User: The target is a pentatricopeptide repeat-containing protein from rosids, possibly just one domain of it. The binder is an antibody Fv.

Target sequence: MSDKNVLTWTAMVTGLAIHGRGKEAIRLLDLMRVCDVKPNAVTFSSLFSACCHAGLVEEGLGLFDNMKSKWDLEPNIQHYGCIVDLLGRAGHLNEAYEFIMGMPVKPDAILWRSLLSACNVHEDVVMVRRWGRSSSSYSQS

Starting binder: VH: EVQLVESGGGLVQPGGSLRLSCAASGFNRNHYKMDWVRQAPGKGLEWVADVYLFRNRKIYNQRFKGRFTLSVDRSKNTLYLQMNSLRAEDTAVYYCARVIEEFFEFHYWGQGTLVTVSS VL: DIQMTQSPSSLSASVGDRVTITCKASQDLSLFIAWYQQKPGKAPKLLIYSAIVLETGVPSRFSGSGSGTDFTLTISSLQPEDFATYYCQQSDDDPPTFGQGTKVEIK

Predicted complex (target, then binder):
């Protein structure tokens, strides 16, 4: 248990995420703290996936904002992608766009494709045209 | 240190209005949500309303049917509860409480502010 | 709204007694229940969350048990500072709702 604790906890988060038990997955983060197990970047990727599957927008944004200050983890490009997906699935397309434009690192084509996919689901033609140009520019770099 | 300090309670006549304040300190600016919970004298606890701070999403107990309104002043880190059309049954101690990420329970409470509605 | 029913509504006990308070929910909460202690003139204080997890600084004589719809708070050996009112609260679904409270009084 002790020498693979973070892997075991992360697997449980992922299992809960797959079954739509997003609040339970988030609660595991505090139980990891109680058990003196430090979450890592993969743990947070799984947590954001759980938020996406359960529609927990506010919860996911809160966890993301506190990654650095509370857990000493710098969000990576995959974490940004998870938040874009979370916002996009919820139909918050302008928020997702502003989130990408505010990133401290350069967005990649995967992020723009995630947003474009969300625009297609929500039939936002203006946003697709606008962001399609942005995605094309980043893909060629 | 996390602190919640309520103010604005007092005596008000039925049909009147009152604005409660909850000053928060020691919190990150993007804390998950803040709540108002009330307790009538000698009675139990009743949830009033909350705001999810990231997107300013507000949820109200339907029991109060639009008489109560939340607002947030992020420059002062203060949550307000505007109470209108007050009734005698609104007499209570009003607590400010906070839920932070990965929790769904009220970890932090203020000391409360008393609202008395009587002629 | 999820209805929370506590019992008993009050009880009298002596220092050193074992005290048990129960809470029933109108639907399955999984483990999303908390217990609060409230002393006269004070705000509630979180004792237990996730049905069984003690909040930091809470004495080990407090324990929680149960799952689903039936939950219990136990004080293994009542102390003078434990005379208070206790509330359960579900955190599974909005809006959060509380039991009506259990007043623990000195015998």
């Amino acid at each position: 248990m002790s020498d693979k604790n973070v892997l075991t906890w992360t697997a449980m988060v992922t299992g809960l995420a797959i079954h739509g038990r997003g609040k339970e997955a988030i609660r595991l983060l505090d139980l990891m703290r109680v058990c003196d197990v430090k979450p890592n970047a993969v743990t947070f990727s799984s947590l954001f996936s759980a938020c996406c599957h359960a529609g927990l927008v506010e919860e996911g944004l809160g966890l993301f904002d506190n990654m650095k200050s509370k857990w000493d983890l710098e969000p990576n490009i995959q974490h940004y992608g998870c938040i874009v997906d979370l916002l996009g699935r919820a139909g918050h397309l302008n928020e997702a766009y502003e989130f990408i434009m505010g990133m401290p690192v350069k967005p990649d084509a995967i992020l723009w494709r995630s947003l474009l996919s969300a625009c297609n689901v929500h039939e936002d033609v203006v946003m697709v045209r606008r962001w399609g140009r942005s995605s094309s520019s980043y893909s060629q770099s | 240190e996390v602190q919640l300090v309520e103010s604005g309670g007092g005596l008000v006549q039925p049909g009147g209005s009152l604005r409660l304040s909850c000053a928060a300190s020691g919190f990150n600016r993007n804390h998950y949500k803040m709540d108002w919970v009330r307790q009538a004298p000698g009675k139990g606890l009743e949830w009033v309303a909350d705001v999810y701070l990231f997107r300013n999403r507000k949820i109200y107990n339907q029991r109060f049917k639009g008489r109560f309104t939340l607002s947030v002043d992020r420059s002062k880190n203060t949550l307000y509860l505007q109470m209108n059309s007050l009734r005698a049954e609104d007499t209570a101690v009003y607590y400010c409480a906070r839920v932070i990420e990965e929790f769904f329970e009220f970890h932090y409470w203020g000391q409360g502010t008393l609202v008395t509605v009587s002629s | 709204d999820i209805q929370m029913t506590q019992s008993p509504s009050s009880l009298s006990a002596s220092v050193g007694d074992r005290v048990t308070i129960t809470c029933k929910a109108s639907q399955d909460l999984s483990l999303f229940i908390a217990w609060y202690q409230q002393k006269p003139g004070k705000a509630p204080k979180l004792l237990i969350y996730s049905a069984i997890v003690l909040e930091t600084g809470v004495p080990s004589r407090f324990s929680g048990s149960g799952s689903g719809t039936d939950f219990t708070l136990t004080i293994s050996s009542l102390q003078p500072e434990d005379f208070a009112t206790y509330y359960c609260q579900q955190s599974d679904d909005d809006p959060p709702t509380f039991g009506q409270g259990t007043k623990v009084e000195i015998k």

What is the site like?

Expert: It is mostly helical, with charged residues such as K23, R27, D30, E58 and D65 among hydrophobic ones such as I26 and L61. Numbering is sequential along each chain. Binder residues are marked heavy or light, and unmarked ones are the target's. All structures and binding effects here are computed, not measured.

User: Does heavy F54M+R55Q with light F32Q+Y49I loosen the hold on the target?

Expert: Yes, the predicted hold is far weaker. Heavy F54 originally rests on L61 and D65, heavy R55 pairs with E58 and E95, light F32 lies against K23, E24 and R27, and light Y49 hydrogen-bonds to D30. The mutant has no reliable pose, and no single mutation can be blamed.

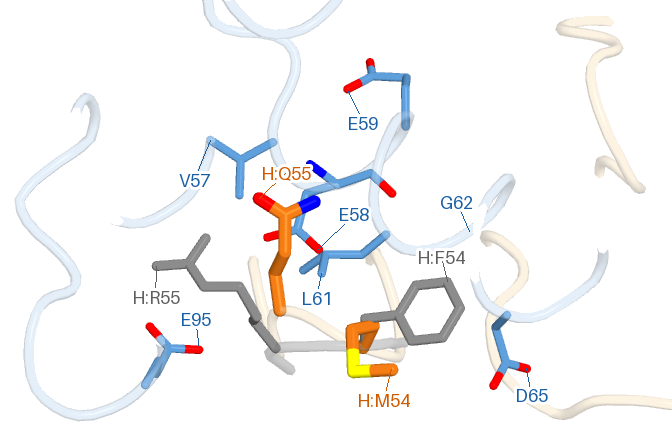
Heavy F54M+R55Q overlaid on the earlier pose near E58, L61 and E95, with old side chains gray, new ones orange and target residues blue. Each close-up shows one of several predicted models, with close polar atoms joined by dashes; the text goes by what most predictions agree on, which may be fewer bonds.

User: What would you expect from heavy R55N+E105G?

Expert: Expect much weaker binding. No dependable pose emerges. The mutations remove the charges that pair with E58, E95 and R27, a plausible cause.

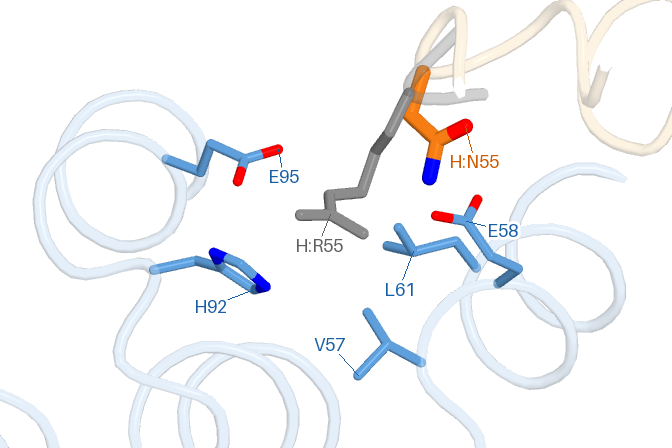
Heavy R55N overlaid on the earlier pose near E58, H92 and E95.

User: Does light F32G make a better binder?

Expert: Yes, it is predicted to, and it becomes the incumbent. The CDR-L1 ring lay against K23, E24 and R27, whereas glycine only grazes R27. Heavy R29 and E102 gain hydrogen bonds to N66, though light Y49 and D92 each lose one. Perhaps the ring kept the Fv from settling.

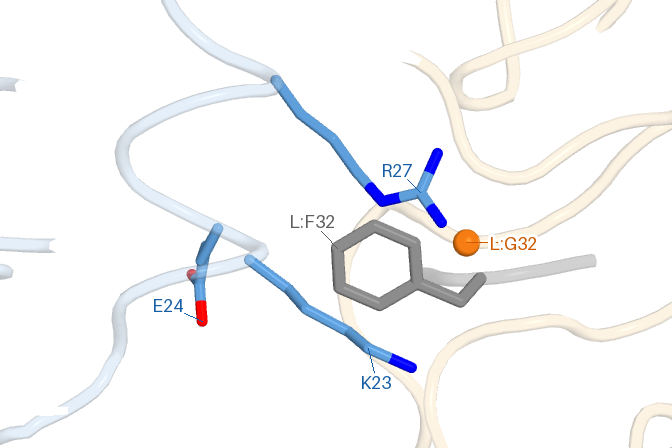
Light F32G beside K23, E24 and R27.

User: Does heavy R29Y with light L31R+V53A+D92G bind more firmly than the incumbent?

Expert: No, less firmly, by prediction. Heavy position 29 loses its hydrogen bond to N66, and light 92 its salt bridge to R27. Light R31 keeps contact with target L31 but not R27, and light A53 scarcely reaches D30 and V34. Any of these could contribute.

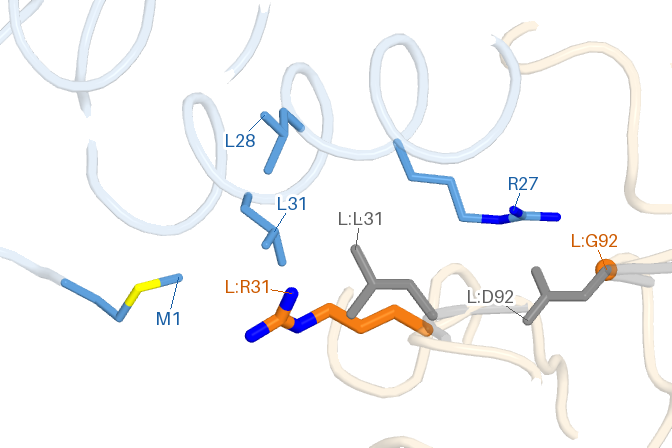
Light L31R+D92G near target R27, L28 and L31.

User: My colleague thinks light S30L+D94E binds more poorly than the incumbent. Is that true?

Expert: The prediction agrees. Leucine still touches E24 but cannot make serine's hydrogen bond, and light position 94 loses its salt bridge to K23 despite keeping its charge.

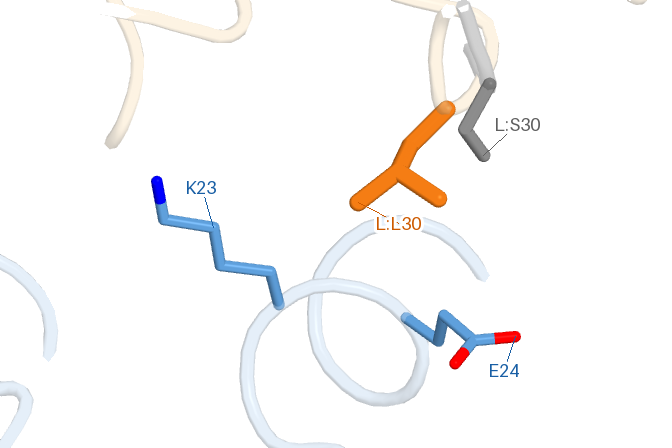
Light S30L near K23 and E24, with the old binder overlaid on the new pose.

User: Does light L31D+Y49H+S50T+D92G reduce the hold?

Expert: Yes, the modelled hold drops sharply. Light D31 gains a salt bridge to R27, but light position 92 loses one. Light H49 bonds to D30 instead of R33, and light T50 lacks serine's hydrogen bonds to R27 and D30. The lost bonds may outweigh the new ones.

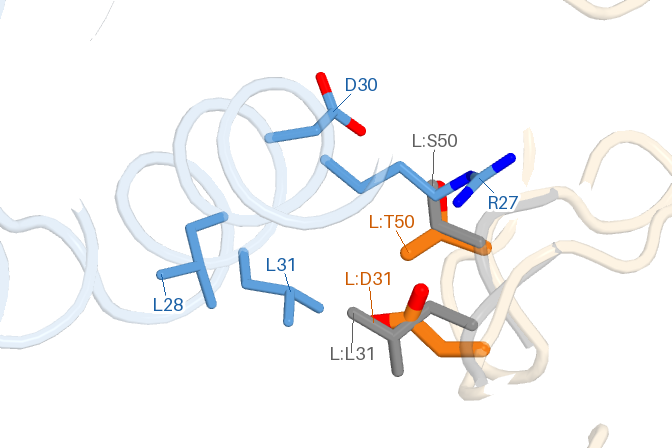
Light S50T+L31D near target R27, D30 and L31.

User: What should I expect from light L31D+V53L?

Expert: Expect weaker binding. Light D31 pairs with R27, but gives up leucine's contact with target L31 and sits near E24, which may repel it. Light L53 keeps valine's contact with D30 but loses V34.

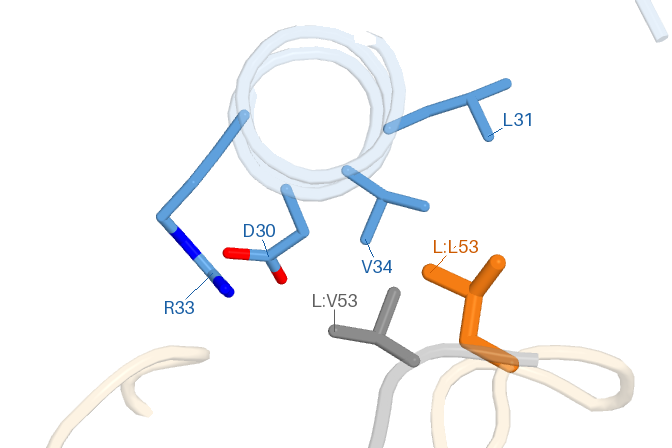
Light V53L near D30, R33 and V34.

User: Is light P96Y an improvement?

Expert: No, its predicted binding is about the same. Tyrosine hydrogen-bonds to K23 from CDR-L3, where proline made no lasting contact, but an extra bond need not bring a net gain.

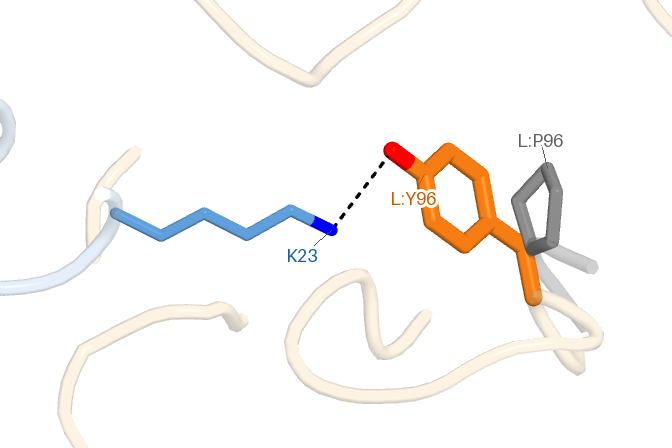
Light P96Y beside K23.

User: Does heavy R29L leave the target more firmly bound?

Expert: No, less firmly in the model. This CDR-H1 arginine hydrogen-bonds to N66, while leucine finds no stable partner. The pose shifts, and heavy H31 loses L61 and D65, suggesting that the arginine helps position the loop.

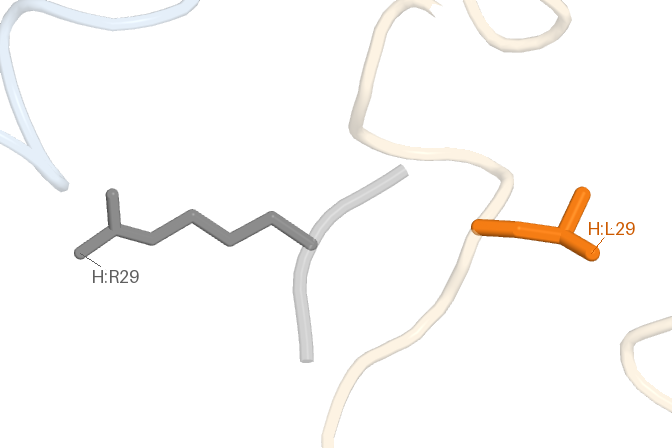
Heavy R29L, with the old binder overlaid on the new pose and no target residue near enough to draw.

User: Is heavy Y32G+F103R+F104W with light D92K poorer than the incumbent?

Expert: No, it is predicted to bind more strongly and becomes the incumbent. In CDR-H3, heavy R103 forms a salt bridge with D30, which phenylalanine merely touched. Heavy W104 keeps the packing against K23, I26, R27 and E59, and adds a hydrogen bond to E59. Light K92 trades the R27 salt bridge for a backbone hydrogen bond with K23. Heavy position 32 has no lasting contact before or after. The credit cannot be divided.

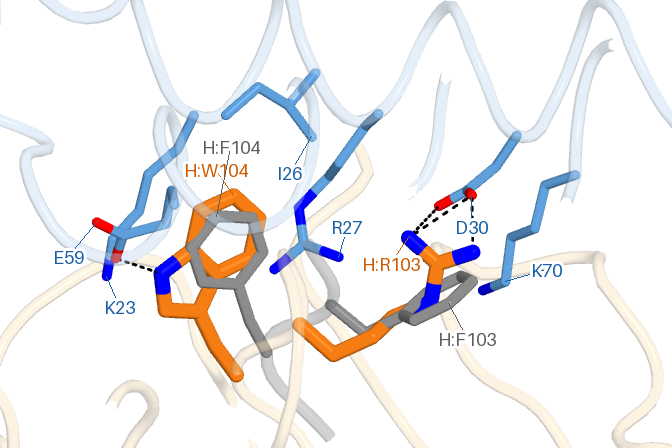
Heavy F104W+F103R near I26, R27, D30 and E59.

User: Does light G32E+S91Y weaken the hold?

Expert: Yes, greatly, according to the prediction. Light E32 pairs with R27, but light Y91 replaces serine's hydrogen bonds to R27 with a backbone bond to K23. Heavy W104 and E105 also lose R27, so the larger side chains may disrupt its surroundings.

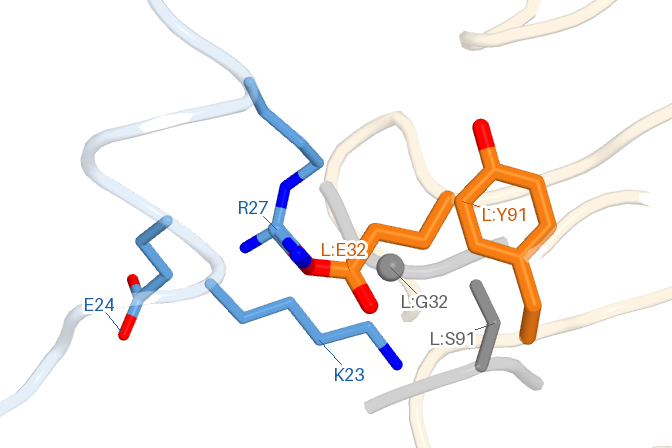
Light S91Y+G32E near K23, E24 and R27.

User: What would you expect from heavy G32M+R55P with light S50L+S91K?

Expert: Expect far weaker binding. No trustworthy pose is found. Heavy G32 has no steady contact to lose, but the mutant removes heavy R55's charge, which pairs with E58, and both serine hydroxyls that bond to R27.

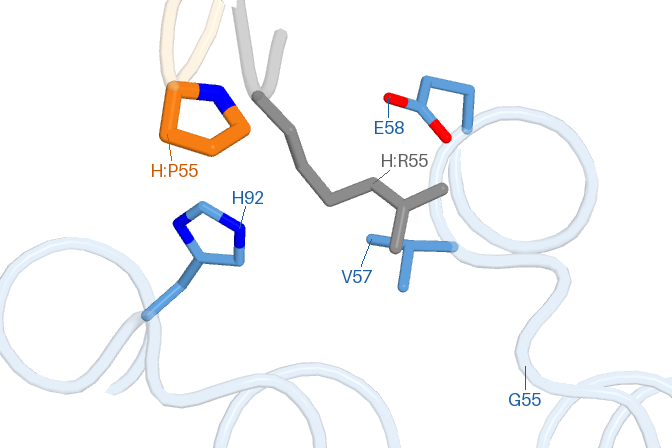
Heavy R55P overlaid on the earlier pose near V57, E58 and H92.

User: Does light L31Y improve the binder?

Expert: No, predicted binding barely changes. Tyrosine lies against target L31 as leucine does, so there seems to be room for a ring.

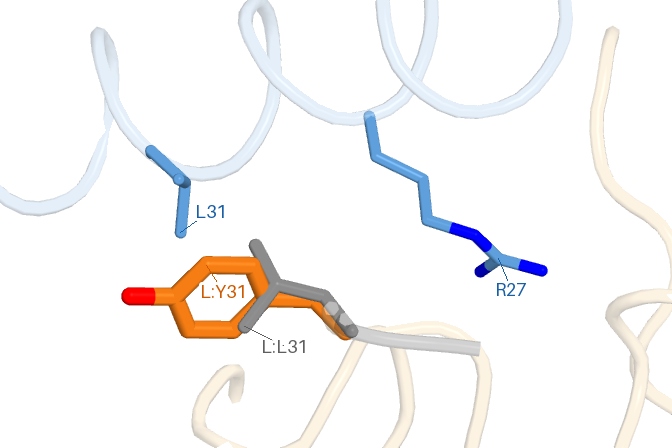
Light L31Y near target R27 and L31.

User: Does heavy Y52W with light L31I bind more firmly?

Expert: No, about as firmly in the model. Tryptophan extends the contact with E58 to E59, and isoleucine touches R27 as well as target L31, without evident benefit.

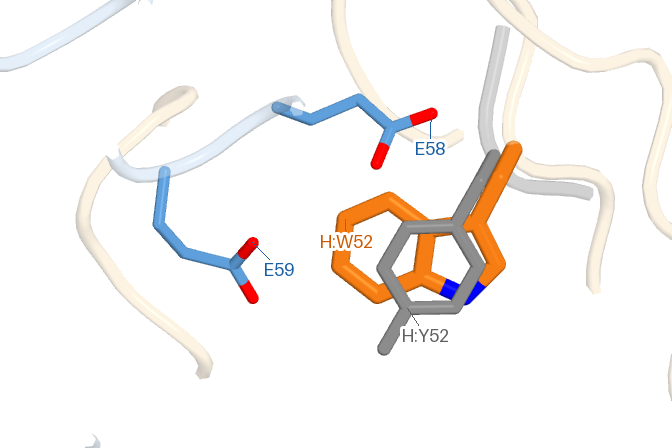
Heavy Y52W beside E58 and E59.

User: Is my colleague right that heavy H31K+F54L binds more poorly?

Expert: No, predicted binding is comparable. Lysine turns histidine's hydrogen bond with D65 into a salt bridge, while heavy R29 loses its own bridge there. Leucine only brushes the patch around V57 and L61 that phenylalanine fills. A gain and a loss might cancel.

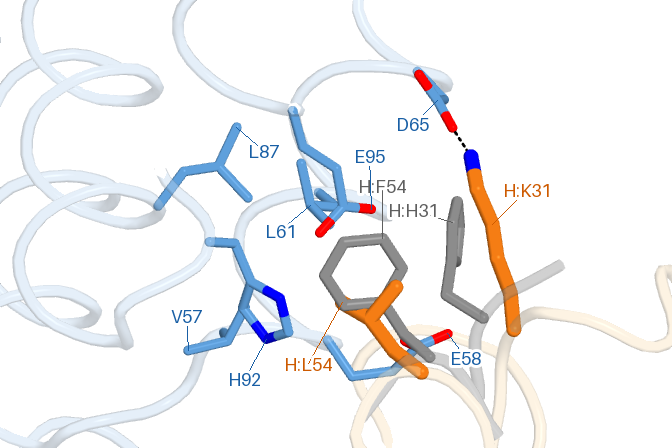
Heavy F54L+H31K near V57, L61, D65 and E95.

User: Does light S50K reduce the hold?

Expert: Yes, the predicted hold is far weaker, with no reliable pose. This CDR-L2 serine hydrogen-bonds to both R27 and D30. Lysine could in principle pair with D30, but is probably too long here and may be repelled by R27.

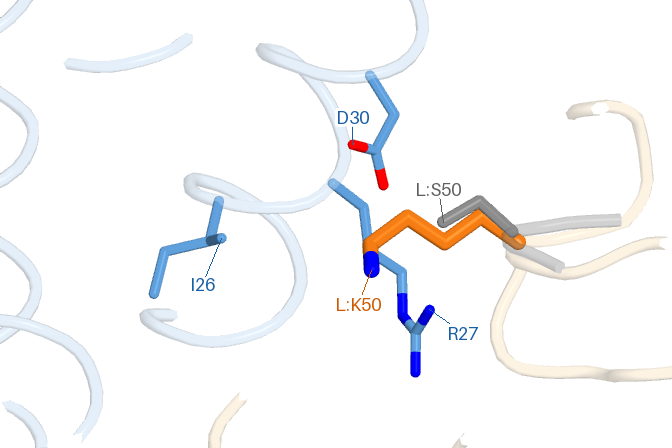
Light S50K overlaid on the earlier pose near I26, R27 and D30.

User: What would you expect from heavy H31R+E102Y?

Expert: Expect stronger binding, making this the incumbent. Heavy R31 keeps histidine's contact with L61 and forms a salt bridge with D65, as heavy R29 loses its own. Heavy Y102 gives up glutamate's hydrogen bond to N66 but lies against L63, N66 and W71, a largely hydrophobic patch that plausibly suits a ring. Heavy R55 switches its salt bridge from E58 to E95, and heavy R57 takes up E58. Neither mutation is tested alone.

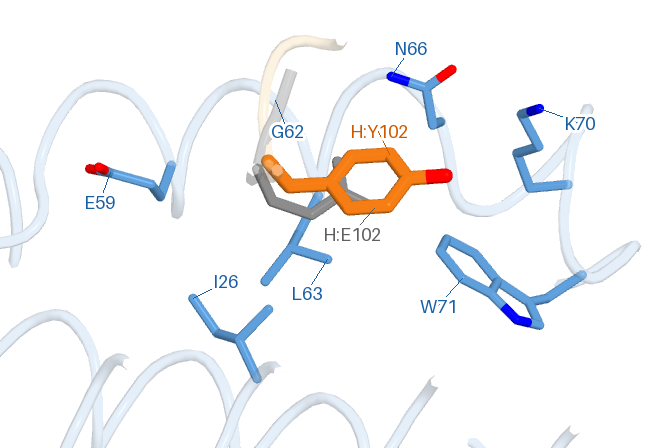
Heavy E102Y near L63, N66 and W71.

User: Which design is best overall?

Expert: That one, with heavy H31R+Y32G+E102Y+F103R+F104W and light F32G+D92K. It is predicted to bind far better than the start, with a confidently modelled interface.

Final binder: VH: EVQLVESGGGLVQPGGSLRLSCAASGFNRNRGKMDWVRQAPGKGLEWVADVYLFRNRKIYNQRFKGRFTLSVDRSKNTLYLQMNSLRAEDTAVYYCARVIEYRWEFHYWGQGTLVTVSS VL: DIQMTQSPSSLSASVGDRVTITCKASQDLSLGIAWYQQKPGKAPKLLIYSAIVLETGVPSRFSGSGSGTDFTLTISSLQPEDFATYYCQQSKDDPPTFGQGTKVEIK

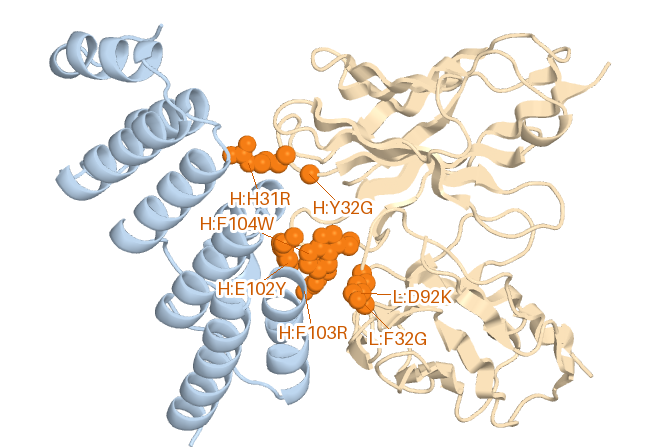
The final complex, with the target pale blue, the binder pale orange and side chains that differ from the start as orange spheres.

User: What does this target want from a binder?

Expert: The predictions favor arginines facing its acidic residues: heavy 31 at D65, heavy 55 at E95, heavy 57 at E58 and heavy 103 at D30. They favor aromatics at heavy 54 over V57 and L61, heavy 102 against L63 and W71, and heavy 104 over I26. Much of this evidence comes from combined mutations.

Around R27, they favor glutamate at heavy 105, small hydrogen-bonding serines at light 50 and 91, and glycine at light 32. Light 31 tolerates leucine, isoleucine or tyrosine.

Avoid lysine at light 50 and leucine at heavy 29. Be wary of replacing heavy R55 or putting a charge at light 31, since every such mutant is predicted to bind worse, though each carries other mutations too. A new salt bridge to R27 does not guarantee a gain, and it seems safer to preserve the bonds already holding that residue.